# Refining a nanobody against a clostridial nucleotidyltransferase domain

The target is a nucleotidyltransferase domain-containing protein from Clostridia.

Target sequence: MKSNVEYELDFDLREEIREIKNLISKHIINSEVYLFGSVSKGQYSKNSDIDILVLIDDEKSLRELRNLRHFLEDEIECLRLNREVDIKLYTKNRFLDISSHPSFEQAILKDLVDIRSW

Starting nanobody, numbered sequentially along the chain: EVQLVESGGGLVQPGGSLRLSCAASGFLFGFLDSIHWVRRAPGKGEELVARLNLANGATYYADSVKGRFTISADISKNTAYLQMNSLRVEDTAVYYCARGLIWDSDDYDRGSFAHWGQGTLVTVSS

A model of the two together, with the target as the first chain:
Amino acid sequence: MKSNVEYELDFDLREEIREIKNLISKHIINSEVYLFGSVSKGQYSKNSDIDILVLIDDEKSLRELRNLRHFLEDEIECLRLNREVDIKLYTKNRFLDISSHPSFEQAILKDLVDIRSW
Amino acid sequence: EVQLVESGGGLVQPGGSLRLSCAASGFLFGFLDSIHWVRRAPGKGEELVARLNLANGATYYADSVKGRFTISADISKNTAYLQMNSLRVEDTAVYYCARGLIWDSDDYDRGSFAHWGQGTLVTVSS
Repeated sequence: MKSNVEYELDFDLREEIREIKNLISKHIINSEVYLFGSVSKGQYSKNSDIDILVLIDDEKSLRELRNLRHFLEDEIECLRLNREVDIKLYTKNRFLDISSHPSFEQAILKDLVDIRSW
Repeated sequence: EVQLVESGGGLVQPGGSLRLSCAASGFLFGFLDSIHWVRRAPGKGEELVARLNLANGATYYADSVKGRFTISADISKNTAYLQMNSLRVEDTAVYYCARGLIWDSDDYDRGSFAHWGQGTLVTVSS
């Protein structure tokens, strides 16, 4: 898991990511929040999406997860960021299960950057 | 700014006990992390001593320490521990704390871990 990405990003982008992380952490206590995708790899353009993975402890139904994800998306929209934000939201156990097999979730594991301390 | 800081090393007699601590700063231990203790004895290579999977609590111990050492973590304090009991002269080494990912192999090559501490010296001698 990469740890120095925060200091390698453009200032504006880093600040947008921090705003997203703070918003998520405010609404979901004890969530783990990760950056992934082209931004986490330092391979981004001005129009690249900000890809965020959120892992939560609480057991929730698929419907509750969808409702929570939509709520977060609406709240993030209010931040008026320059970039599109893509939220992937899972319980920790479900993410572990899916990522243990060939999947999109497995493919992103090596790119994850824990941003909770940004 | 990202750091792992080991402490708790020192001089102890054979049969004694020590508890090593590894405090993380600049980042938080998370669900997807594994915590490793690696040691380097004088004139020898590095040996993976213990590993803790934070997702499921699974542990690994080298045969040389199994039954004597216990790895643990207190996430609320962002700190990992190695309890070392029944210490032997051959346990003398510098002990390092390292952070990896839960799906990494049991790779104990220092270059494979993203974060390493500075080490703490444990000397077992009468």

All structures and binding effects here are computed predictions, not measurements.

## Round 1

We begin with F29Y/R99V. In CDR1, the F29 backbone hydrogen-bonds to target R116, while R99 in CDR3 grazes target M1 and D114.

Our model estimates that the pair greatly diminishes binding, so the starting design stays as the parent sequence. No reliable pose emerges. Replacing a long, charged side chain with valine may unsettle CDR3, but neither change is tested alone.

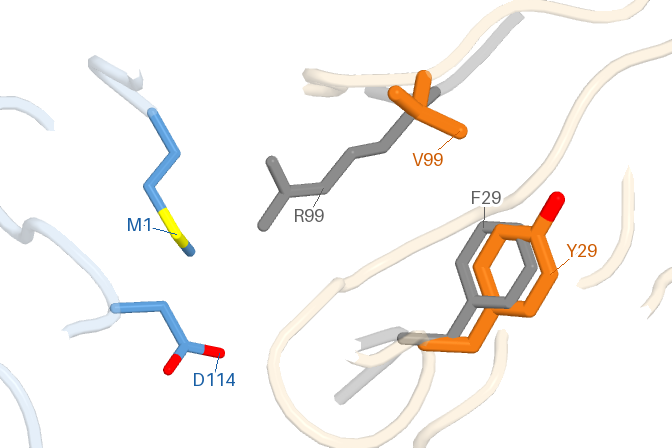
F29Y/R99V overlaid on the parent's pose near target M1 and D114, with old side chains gray, new ones orange and target residues blue. Each close-up shows one of several predicted models, with close polar atoms joined by dashes; the description keeps to bonds found in a majority of the models.

## Round 2

L28K/F31Y alters CDR1. L28 rests against target R116 and bonds to it through the backbone. F31 lies against target K92 and L96, its backbone bonded to target E32.

Summary for L28K/F31Y: a large predicted setback, and both are dropped. The nanobody cannot be placed with confidence. Lysine may repel target R116, or tyrosine's hydroxyl may fit poorly.

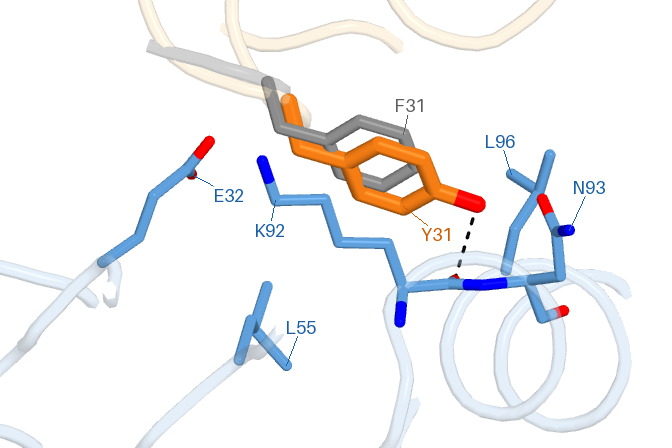
F31Y with target E32, L55, K92, N93 and L96.

## Round 3

R99K/F113L alters CDR3, where R99 only brushes target M1 and D114, and F113 has no lasting target contact.

If R99K/F113L is engineered into this binder, the target is predicted to find it a tighter partner, and both join the parent sequence. Neither new residue holds the target, but binder L101 now meets target L109, and binder W103 reaches target L96 and S100. Smaller residues at the loop's base may let it settle differently.

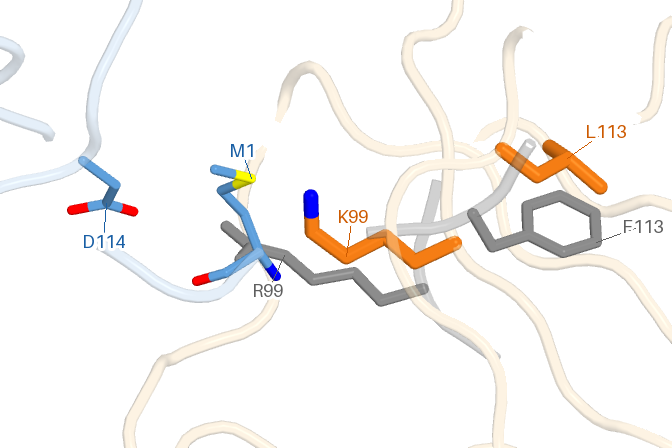
R99K/F113L with target M1 and D114.

## Round 4

Next is D106G/A114D in CDR3. D106 makes no regular contact, and A114 skims target M1.

Our model estimates that the pair boosts binding, so both are kept. The binder's new D114 lies against target M1 and hydrogen-bonds to its backbone. That polar contact plausibly helps, though its effect is not separated from the glycine's.

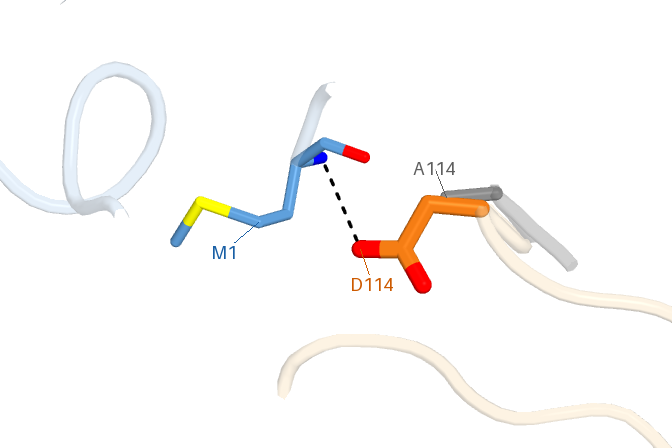
A114D with target M1.

## Round 5

F29L/L101I changes F29, backbone-bonded to target R116, and CDR3's L101, which leans on target L109.

Summary for F29L/L101I: a roughly neutral change in predicted binding, so the parent sequence stands. Both contacts persist, suggesting that the backbone bond needs no aromatic ring and that target L109 accepts either aliphatic neighbor.

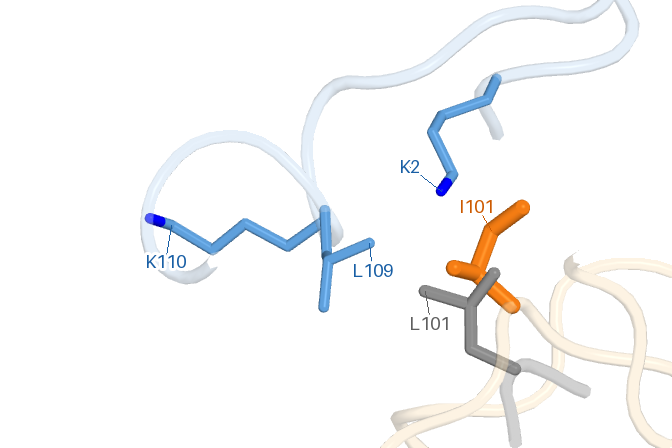
L101I with target K2, L109 and K110.

## Round 6

L101V/D109S shortens the side chain touching target L109 and removes a CDR3 charge with no consistent target partner.

With L101V/D109S built in, the target is expected to find the binder a tighter partner, and both carry forward. V101 still meets target L109, while binder W103 leaves that residue and hydrogen-bonds to target S99. Either change could have shifted the loop.

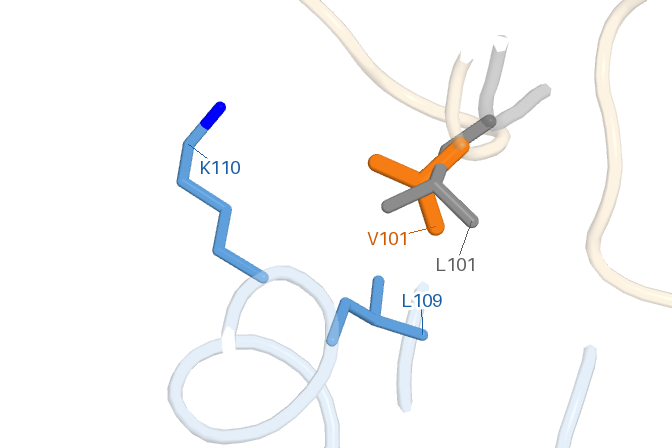
L101V with target L109 and K110.

## Round 7

F29N puts a small polar amide at the position whose backbone bonds to target R116.

Our model estimates that F29N sharply diminishes binding, and it is discarded. No dependable pose is found. Since leucine is tolerated here, a bulky, largely nonpolar side chain may support the shape of CDR1.

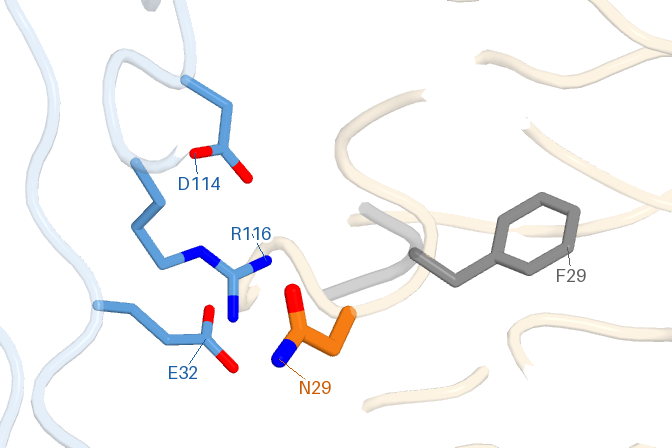
F29N overlaid on the parent's pose, with target E32, D114 and R116.

## Round 8

S105A removes a hydroxyl from a CDR3 residue without a stable target contact.

Summary for S105A: an essentially neutral change by prediction, and serine stays. Alanine does not engage the target either, so the hydroxyl probably matters little.

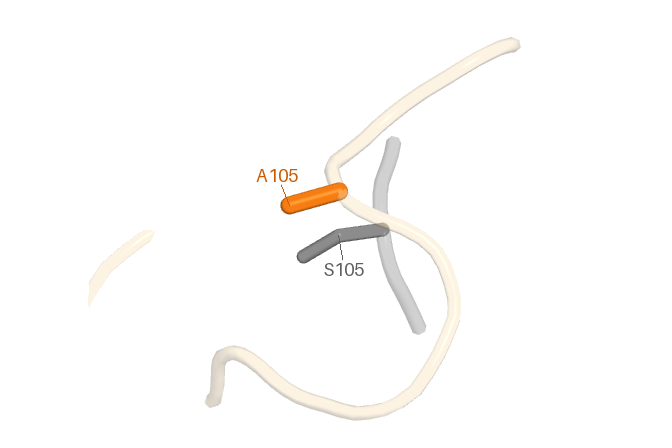
S105A, with no target residue near enough to draw.

## Round 9

F29Y/N53Q adds a hydroxyl to F29, backbone-bonded to target R116, and lengthens N53, a CDR2 residue with no sustained contact.

If F29Y/N53Q is engineered in, the target is predicted to find the binder a tighter partner. Both enter the parent sequence. Y29 keeps the bond, Q53 remains unengaged, and binder I102 gains contact with target L96. Tyrosine is thus acceptable here, suggesting that round 1 reflects R99V or the earlier sequence context.

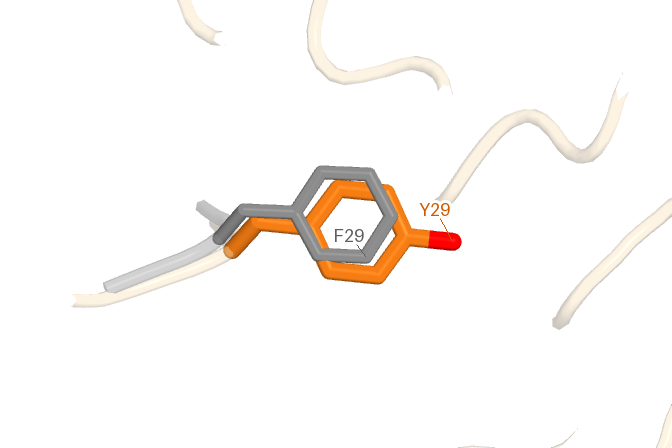
F29Y, with no target residue near enough to draw.

## Round 10

F31M/L32D changes two CDR1 neighbors. F31 contacts target E32, K92 and L96, while L32 nestles against target Y34, L55 and F95.

Our model estimates that the pair severely diminishes binding, and neither is kept. The complex has no convincing pose. Burying aspartate among nonpolar side chains is probably costly, and losing the F31 ring may add to the penalty.

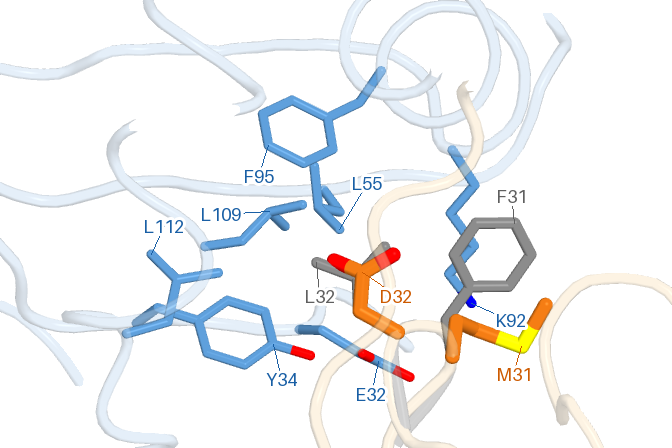
F31M/L32D overlaid on the parent's pose, with target residues including Y34, L55, K92 and F95.

## Round 11

K99R/D114L revisits CDR3. K99 has no regular contact, while binder D114 now rests against target K2, their backbones hydrogen-bonded.

Summary for K99R/D114L: a predicted setback, leaving the parent sequence in place. Neither new residue holds the target. Losing the K2 contact is a plausible cause, though arginine may also contribute.

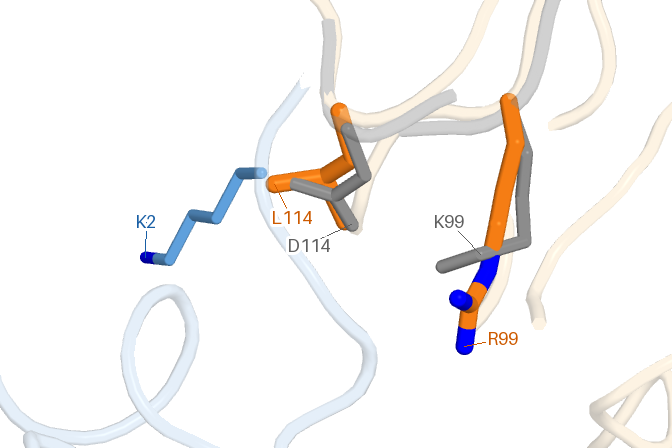
K99R/D114L with target K2.

## Round 12

G106D restores the original aspartate in place of a glycine with no lasting target contact.

With G106D built in, the target is expected to find the binder a largely unchanged partner, and glycine stays. D106 finds no partner, and binder I102 loses contact with target L96 at little apparent cost. This points to A114D as the likelier source of the gain in round 4.

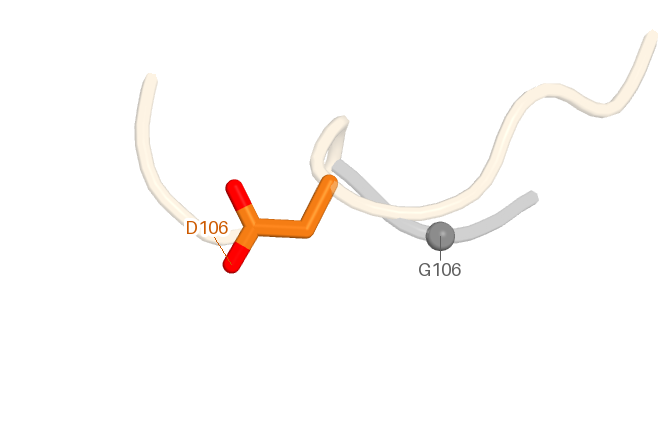
G106D, with no target residue near enough to draw.

## Round 13

G30F/V101L enlarges two residues. G30 in CDR1 lightly brushes target E32, Y34 and R116, and V101 sits against target L109.

Our model estimates that the pair greatly diminishes binding, so both are dropped. No trustworthy pose results. Earlier parents accommodate L101, so suspicion falls on F30, whose ring may not fit where glycine approaches the target.

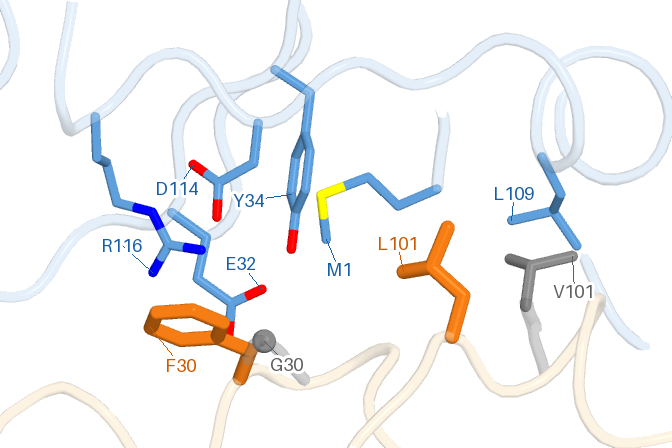
G30F/V101L with target M1, E32, Y34, L109, D114 and R116.

## Round 14

S34V puts a branched, nonpolar side chain at a CDR1 position that does not consistently touch the target.

Summary for S34V: a predicted improvement, adopted into the parent sequence. V34 also lacks a steady contact, but binder W103 gains a hydrogen bond to the backbone of target L96. The effect appears indirect, perhaps through firmer packing beneath the nanobody's loops.

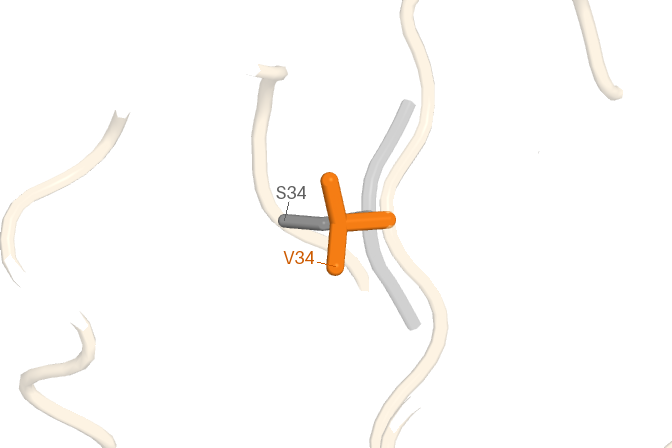
S34V, with no target residue near enough to draw.

## Round 15

G30N/L32I changes G30, which skims target E32, Y34 and R116, and L32, now seated on target L55 and F95.

If G30N/L32I is engineered in, the target is predicted to find the binder a much looser partner, so neither is retained. N30 touches target Y34 and hydrogen-bonds to target D114, while I32 moves to target L109 and L112. Binder L28 and W103 lose their hydrogen bonds to target R116 and L96, respectively. The new contacts seem to come at the price of displacing the loops.

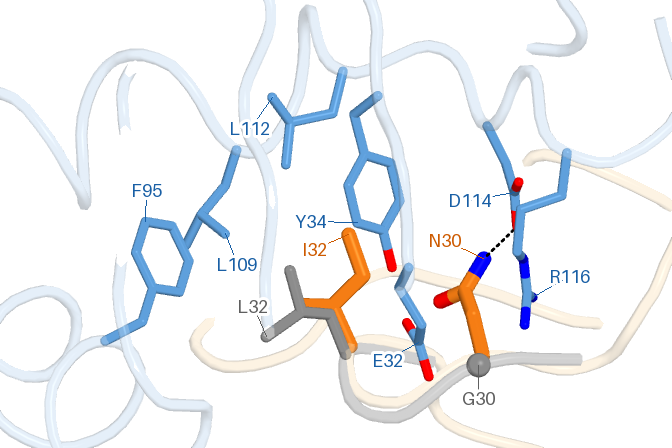
G30N/L32I with target residues including Y34, F95, L109, L112 and D114.

## Round 16

K99R/G106E changes two CDR3 residues, neither in steady contact with the target.

Our model estimates that the pair strongly diminishes binding, and the parent sequence stands. Both positions remain unengaged, but binder W103 loses its bond to the target L96 backbone. Arginine also features in round 11 and may disturb the loop, though the contacts do not fully explain so large a loss.

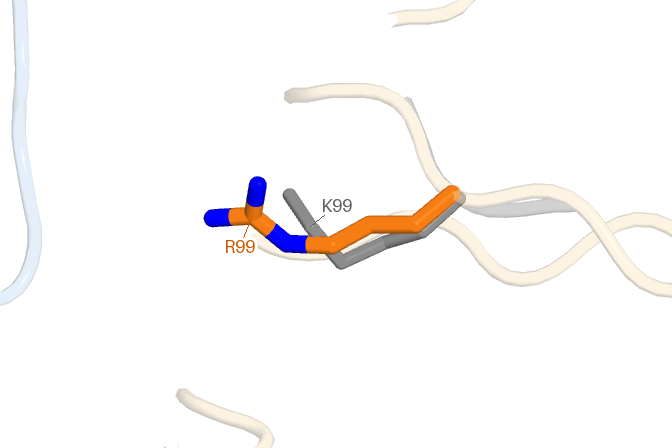
K99R, with no target residue near enough to draw.

## Round 17

G30H/F31E replaces the glycine beside target E32, Y34 and R116, and the phenylalanine that lies on target K92 and L96 and bonds to E32.

Summary for G30H/F31E: a large predicted setback, and neither is kept. The binder has no reliable placement. Histidine may crowd the interface, while glutamate gives up aromatic packing and brings a like charge near target E32.

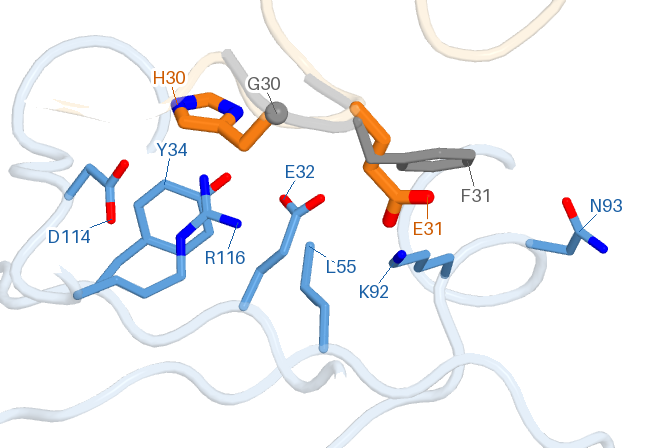
G30H/F31E overlaid on the parent's pose, with target residues including E32, Y34, K92 and R116.

## What this target wants from a binder

The best design carries F29Y/S34V/N53Q/R99K/L101V/D106G/D109S/F113L/A114D. Its interface is confidently modelled, and it is predicted to bind far better than the start.

Final sequence: EVQLVESGGGLVQPGGSLRLSCAASGFLYGFLDVIHWVRRAPGKGEELVARLQLANGATYYADSVKGRFTISADISKNTAYLQMNSLRVEDTAVYYCAKGVIWDSGDYSRGSLDHWGQGTLVTVSS

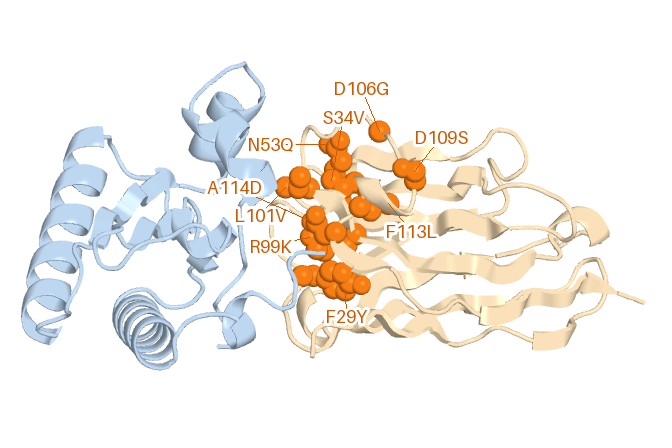
The final complex, with the target pale blue, the binder pale orange and side chains that differ from the start as orange spheres.

In CDR1, the predictions favor backbone hydrogen bonds alongside nonpolar packing. The L28 backbone bonds to target D114 and R116, Y29 to target R116, and F31 to target E32. The F31 ring covers target K92 and L96, and L32 meets target L55 and F95. Position 29 accepts phenylalanine, leucine or tyrosine, while position 30 fares best as glycine.

In CDR3, they favor aliphatic residues at 101 and 102 against target L109, with I102 and CDR2's A55 also touching target L96. W103 spans target L96, S99, S100 and L109, combining a broad ring with hydrogen bonding. Binder V2 and H115 flank target S3. Binder V34, K99 and D114 are worth retaining despite lacking steady contacts in the final model, although only V34 is tested alone.

The predictions argue against charges at binder positions 28, 31 and 32, asparagine at 29, added bulk at 30 and a return to arginine at 99. Apart from F29N, these cautions are inferred from paired changes.